# Side-chain chemistry at a minibinder interface with RecX

The site on regulatory protein RecX from Erysipelotrichaceae mixes nonpolar side chains with charged ones, most of them acidic, on a largely helical surface. A binder has to cover the nonpolar groups without leaving nearby carboxylates cut off from both water and polar partners.

Target sequence: MDQRSRNRAACRKKLIVALVKRGFPAEFGQVIADQLGTEMTMKRMISYLHHDGVYSAEEIVDEMLAILAERDSWQRKHIAEYNNRKYNDLLNFGLGSEDEDEQ

Starting minibinder, 90 residues: MEDEELREAIRRELEEFIQLLRDARELLATTSDPEEVIRYIERSREELSEKEREAIEYLERRGIDEDDRVFRQLFAFFEAKLERILRRLR

Predicted complex (target, then binder):
């Protein structure tokens, strides 16, 4: 197992522990971590969970989906810029941004 | 049935709902045909609603605890999210 895999596994465990400490079932934490899947996205969720306050399971799922959507949008932007500027998928871009009023 | 098997079944059901939400959002971002998204959500929702009902019945038979309430809230949240997407497409 290489260093990236060890870092990801450690981050996964840390995220699950953070959710259990907030009173959520371990199964919920496992699902959240596995859906995020990468060290970068899991670190963003861990940072979100460091804020004071009571988060419902609903708010945590919403934040997970926002993190993933932002990553997917960033990837799509970079691929489009690399390939060709004239085929900027306006319809897909517009649909992807309608749910949130800020990034 | 052992507690471990029940917990695994709940985990899988949560994964299926989350995956449906992810797939629906991806279709919204990439498709030019909103009817395709509606059909996908409606088909997937029907299957997941049956599994959701079964999962909730198992949780209720095991008694009332904090985990049961959290999972029921999560299932209700997923249904509300799917309905919100459908409403915007119609």
């Amino acid at each position: 197992m290489d260093q990236r895999s060890r870092n990801r596994a450690a981050c996964r465990k840390k995220l699950i522990v953070a959710l259990v400490k907030r009173g959520f079932p371990a199964e919920f934490g496992q699902v959240i971590a596995d859906q995020l899947g990468t060290e970068m996205t899991m670190k963003r969720m861990i940072s979100y969970l460091h804020h004071d306050g009571v988060y419902s399971a609903e708010e945590i799922v919403d934040e997970m989906l926002a993190i993933l959507a932002e990553r997917d949008s960033w990837q799509r932007k970079h691929i489009a810029e690399y390939n060709n500027r004239k085929y900027n998928d306006l319809l897909n871009f517009g649909l992807g941004s309608e749910d949130e009023d800020e990034q | 049935m052992e507690d471990e098997e029940l917990r695994e079944a709940i985990r899988r059901e949560l994964e299926e709902f989350i995956q449906l939400l992810r797939d629906a959002r991806e279709l919204l971002a990439t498709t030019s045909d909103p009817e395709e998204v509606i059909r996908y959500i409606e088909r997937s929702r029907e299957e997941l609603s049956e599994k959701e009902r079964e999962a909730i019945e198992y949780l209720e038979r095991r008694g009332i605890d904090e985990d049961d309430r959290v999972f029921r809230q999560l299932f209700a949240f997923f249904e509300a999210k799917l309905e919100r997407i459908l409403r915007r497409l119609r």

All structures and binding outcomes described here come from computational prediction, and none has been measured. Each design adds a mutation to the reference, the best design so far, and is compared with it.

In the starting model, binder helix 1 runs from target E27 past V31 to L65 and L68. Binder helix 3 lies against target P25, F28 and the stretch from A57 to D62.

## The later turns of helix 1

E26R scores about the same as the reference, which remains the starting design. Neither glutamate nor arginine at this helix 1 position keeps a steady contact with the target, so the reversed charge appears to have no partner to act on.

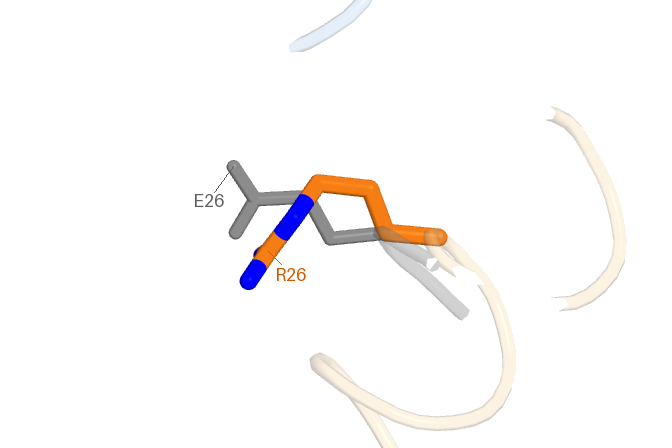
Binder mutation E26R, with the old side chain in gray and the new in orange; target residues, blue in close-ups, are too distant to appear here. Dashes in these pictures mark polar contacts in a single prediction; some don't hold up in repeat predictions, and the text doesn't count them.

A29E also leaves the standing essentially unchanged and is not kept. The binder's alanine only grazes target R76. A glutamate could in principle pair with that arginine, but its placement in the model is uncertain, and no such interaction can be claimed.

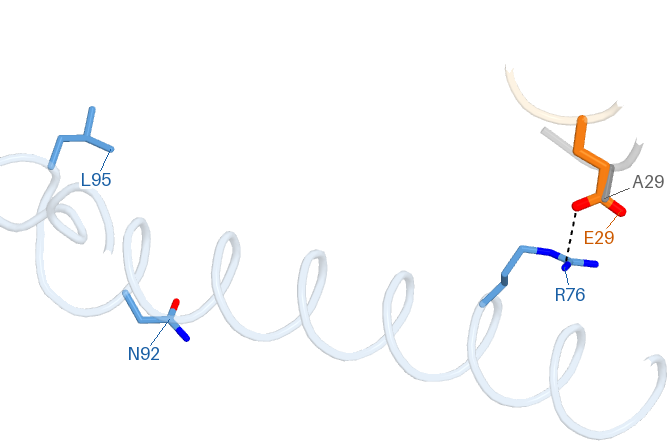
Binder mutation A29E with target R76, N92 and L95.

L21Y scores far above the reference. The original leucine hardly reaches target L65, whereas the tyrosine rests against it. Helix 3 gains contacts too: binder L74 meets target E58 and V61, and binder F78 meets target L65. The larger ring probably fills space beside L65 and helps both helices settle onto the target. This design becomes the reference, and Y21 is carried forward.

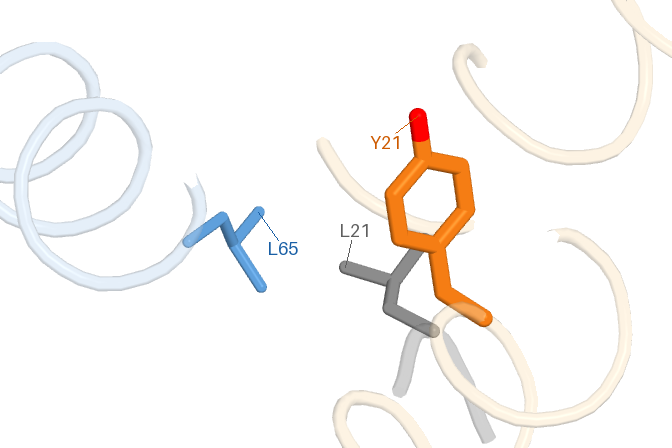
Binder mutation L21Y beside target L65.

## Around target V31 and D62

L14T scores below the new reference. Binder L14, in helix 1, lies against target V31, while threonine makes no lasting contact. Binder L74 also loses target A57 and E58, although binder V70 gains target F28. Threonine, short and branched close to the backbone, seems unable to reach the valine as leucine does.

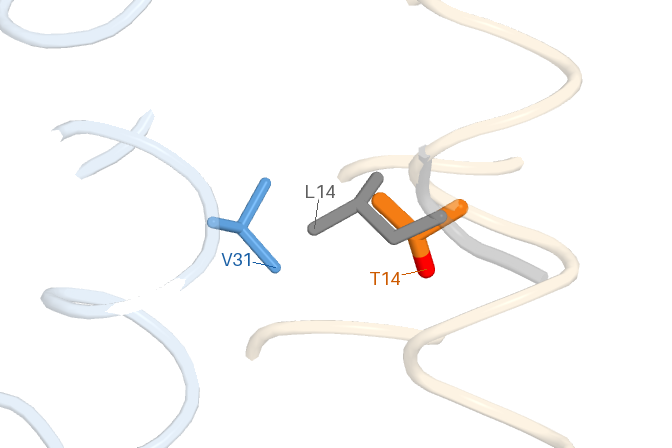
Binder mutation L14T beside target V31.

With F77L, in helix 3, the design scores below the reference. The phenylalanine spans target E58, V61 and D62, and leucine no longer reaches D62. Binder V70 and K81 pick up contacts, but binder R11 loses its packing against target E27 and Q30, as does binder E15 against target V31. The breadth of the ring may matter both locally and for the seating of helix 1.

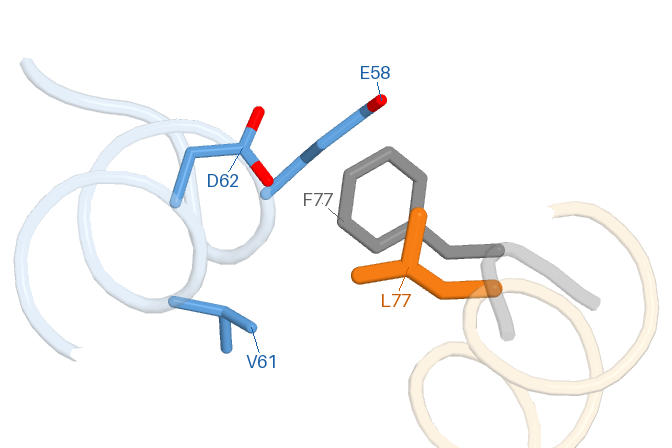
Binder mutation F77L with target E58, V61 and D62.

K81R scores far below the reference. Both lysine and arginine form a salt bridge from helix 3 to target D62, so the local contact does not explain the drop. Farther away, binder R7 loses its bridge to target E27 and binder I18 leaves target M64, while binder V70 gains target F28. Accommodating the bulkier guanidinium group may disturb the fit elsewhere.

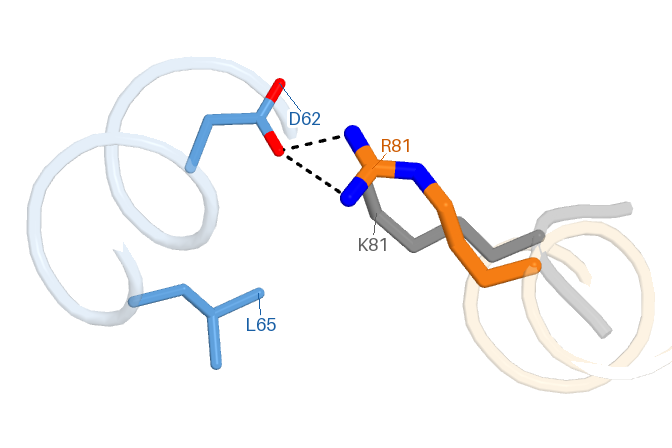
Binder mutation K81R with target D62 and L65.

The L14I design scores below the reference. Isoleucine only brushes target V31, which leucine covers. Binder L74 loses target A57, E58 and V61, though binder V70 again gains target F28. Isoleucine matches leucine in size and nonpolar character but branches at the beta carbon, as threonine does. Together, the two mutations suggest that this position depends on leucine's shape.

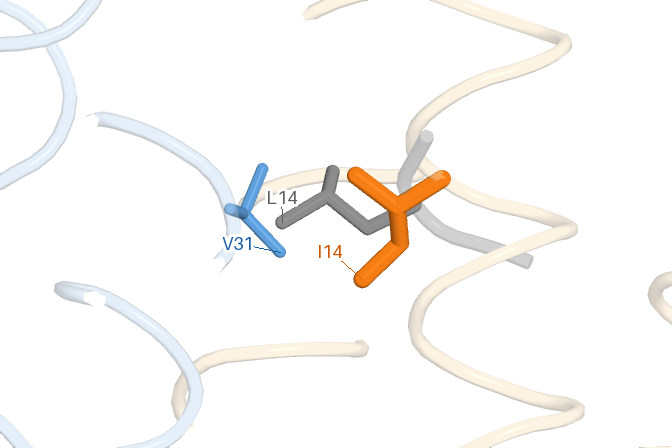
Binder mutation L14I beside target V31.

R11N, in helix 1, scores far below the reference. The arginine lies along target E27, Q30 and V31 and hydrogen bonds to Q30, whereas asparagine retains only V31. Binder L74 also loses target V61, while binder K81 gains target L65. Asparagine can form hydrogen bonds, but it probably lacks the length that lets arginine both cover this surface and reach a polar partner.

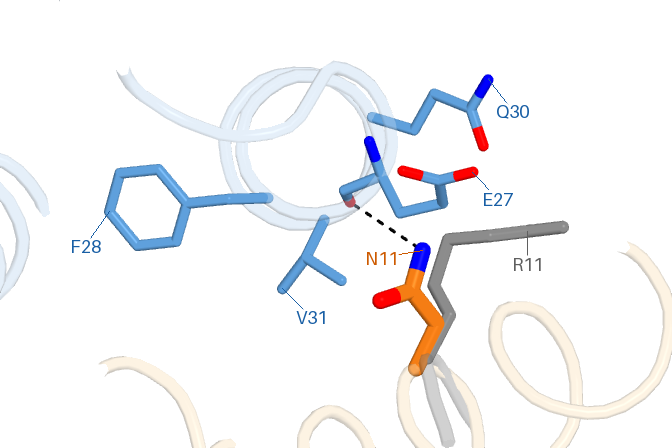
Binder mutation R11N with target E27, F28, Q30 and V31.

## The nonpolar center and its charged flanks

L74F scores roughly level with the reference and is not adopted. From helix 3, the leucine contacts target F28, A57, E58 and V61. Phenylalanine keeps F28 and V61 but trades the others for V31 and I32, and the binder shifts. Binder R11 replaces R7 as the salt-bridge partner of target E27, and binder E66 and D67 gain contacts with target P25 and E27, respectively. The gains and losses appear to cancel.

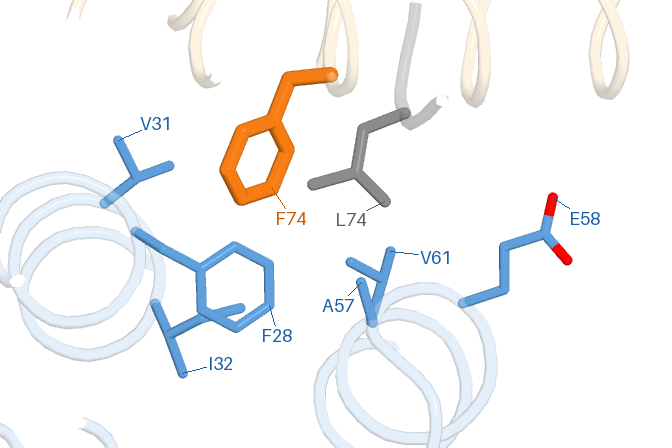
Binder mutation L74F among target F28, V31, I32, A57, E58 and V61.

With R22N, the design scores far below the reference. In the reference, this helix 1 arginine lies across target L65 and L68 and forms a salt bridge with D72, despite the nearby positive charge of target R71. Asparagine merely skims target Q35, L65 and L68. Binder R25 gains a hydrogen bond to the backbone of target L65, but binder E26 comes close to the similarly charged target D72. Losing both the packing and the charge pair is the likely cost.

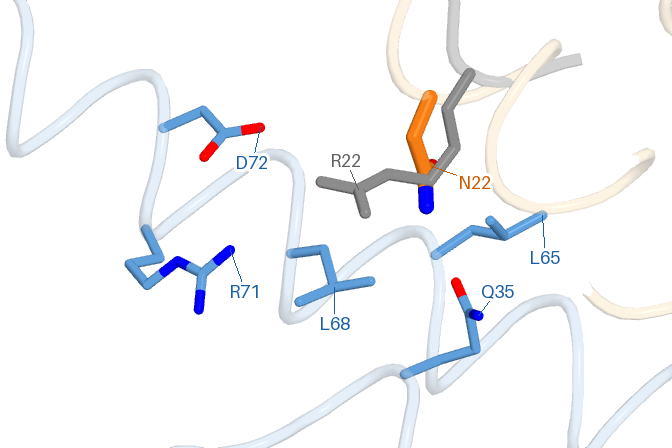
Binder mutation R22N with target Q35, L65, L68, R71 and D72.

R7E, early in helix 1, scores on a par with the reference, so R7 stays. The arginine forms a salt bridge with target E27. Glutamate still touches E27 but sets one negative charge beside another. Tolerance of this reversal suggests that the bridge contributes little, perhaps because water screens charges at the edge of the interface.

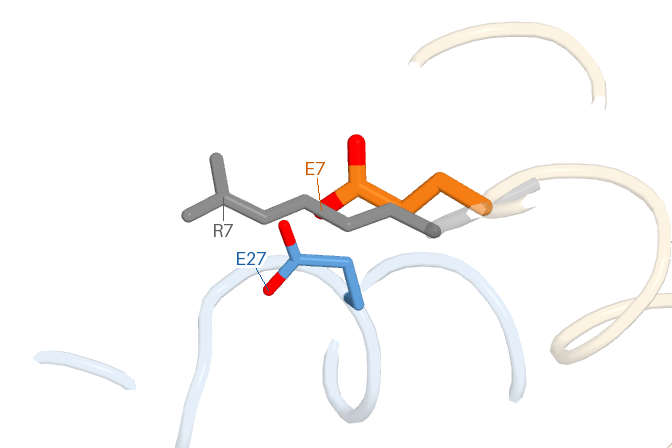
Binder mutation R7E beside target E27.

F77K scores below the reference. Lysine keeps the contact with target E58 and forms a salt bridge with D62, but gives up the ring's contact with target V61. The new charge pair apparently does not repay the lost packing. As with leucine at this position, a smaller surface seems a poorer match than the flat aromatic ring.

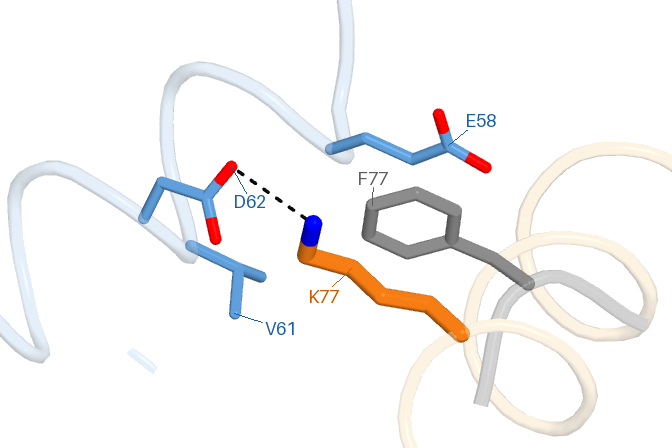
Binder mutation F77K with target E58, V61 and D62.

The K81Q design scores far below the reference. Neutral glutamine loses the salt bridge to target D62 and finds no stable replacement. Binder L74 also loses target E58, and a new bridge from binder R11 to target D34 does not rescue the design. Read alongside K81R, this suggests that the position needs both a positive charge and the slimmer shape of lysine.

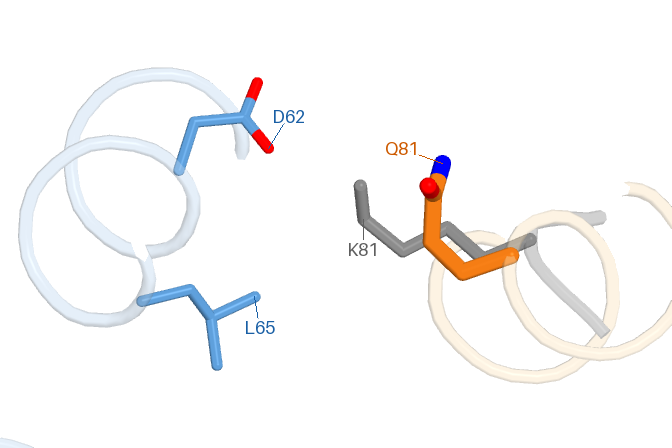
Binder mutation K81Q with target D62 and L65.

R22S scores far below the reference. It removes the long side chain that reaches target L65, L68 and D72. The model gives no reliable placement for the serine, so its contacts cannot be interpreted, but the outcome agrees with R22N in suggesting that a short, neutral residue cannot stand in for this arginine.

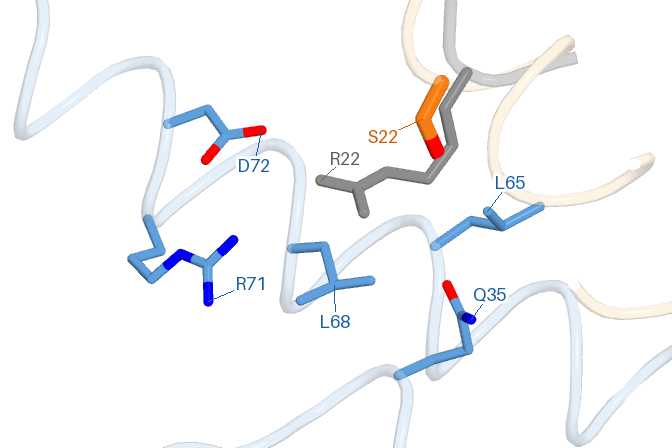
Binder mutation R22S with target Q35, L65, L68, R71 and D72.

L74Y likewise scores far below the reference. Leucine sits against target F28, A57, E58 and V61, while the tyrosine's position is left unresolved. Because phenylalanine is tolerated here, ring size alone is an unlikely cause. The added hydroxyl may lack room or a hydrogen-bond partner in these mostly nonpolar surroundings.

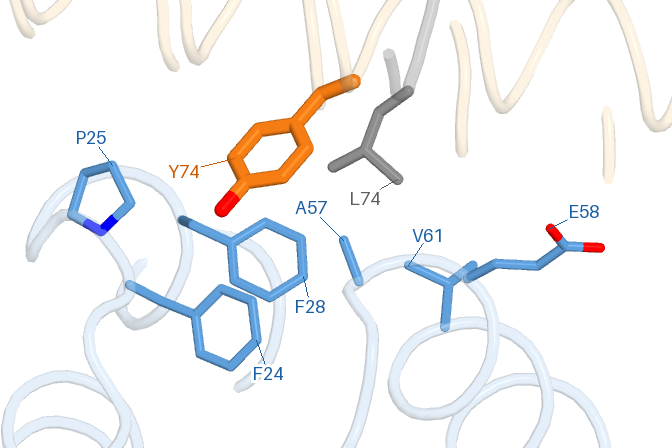
Binder mutation L74Y among target F24, P25, F28, A57, E58 and V61.

## The edges near target P25 and R76

V70A, in helix 3, scores far below the reference. Both valine and alanine touch target P25, so the direct contact does little to explain so large a drop. Elsewhere, binder R22 loses target L65 and binder L74 loses target E58. The extra bulk of valine may brace the binder in an orientation that supports those contacts.

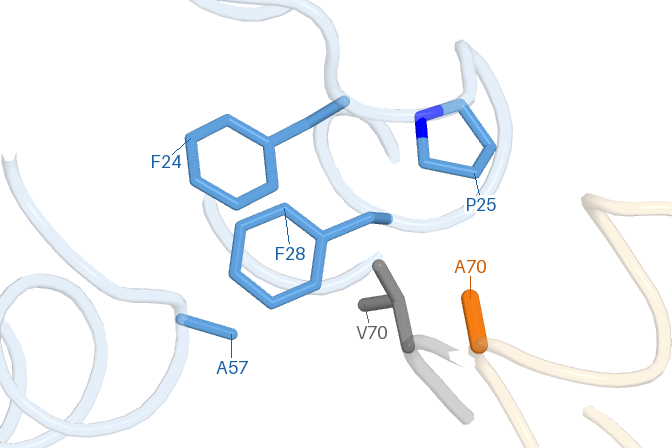
Binder mutation V70A with target F24, P25, F28 and A57.

E26R, now made in the presence of Y21, scores above the reference and is kept. The glutamate has only a glancing contact with target R76, whereas the arginine forms a salt bridge with target D72. The same mutation finds no partner in the starting design. A plausible reading is that Y21 seats this end of helix 1 within reach of D72, consistent with binder R22 bridging to D72 in the Y21 reference but not at the start.

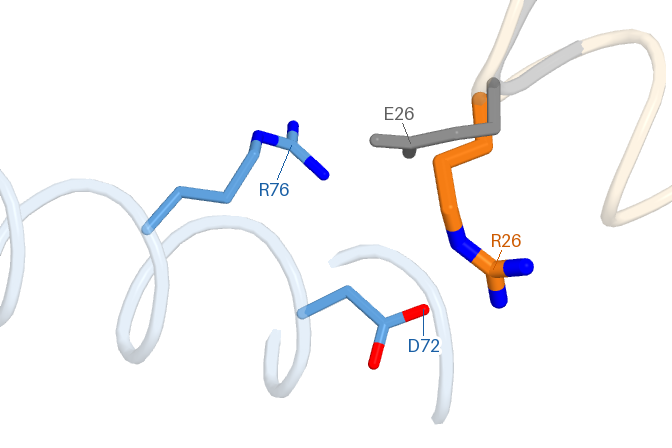
Binder mutation E26R with target D72 and R76.

## The interface as a whole

The best design is L21Y+E26R. It scores far above the starting design, and its interface is predicted with confidence.

Final sequence: MEDEELREAIRRELEEFIQLYRDARRLLATTSDPEEVIRYIERSREELSEKEREAIEYLERRGIDEDDRVFRQLFAFFEAKLERILRRLR

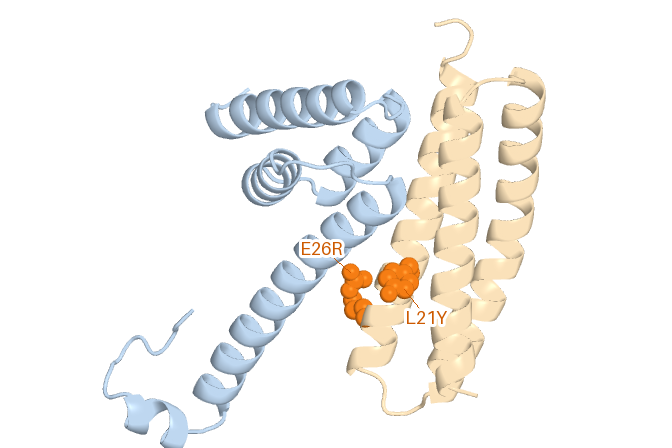
The final complex, with the target in pale blue, the binder in pale orange and the side chains changed by L21Y+E26R as orange spheres.

The predictions favor a binder that covers the target's nonpolar surface with closely fitted side chains. On helix 1, that means tyrosine at position 21 against target L65 and leucine at 14 against target V31. On helix 3, it means valine at 70 against target P25, leucine or phenylalanine at 74 against target F28 and V61, and phenylalanine at 77 across target E58, V61 and D62.

Around this core, the models favor long, positively charged residues at particular sites: binder R11 along target E27, Q30 and V31, binder K81 paired with target D62, and binder R22 and R26 paired with target D72. The benefit of R26 appears only alongside Y21. Binder positions 7 and 29 are indifferent to the mutations tried.

The changes to avoid, on these predictions, are beta-branched residues at binder position 14, shorter neutral residues at 11, 22 or 81, alanine at 70, tyrosine at 74 and loss of the ring at 77. Even L14I and K81R lower predicted binding, so a side chain for this target should be chosen for its reach and shape as well as its chemical class.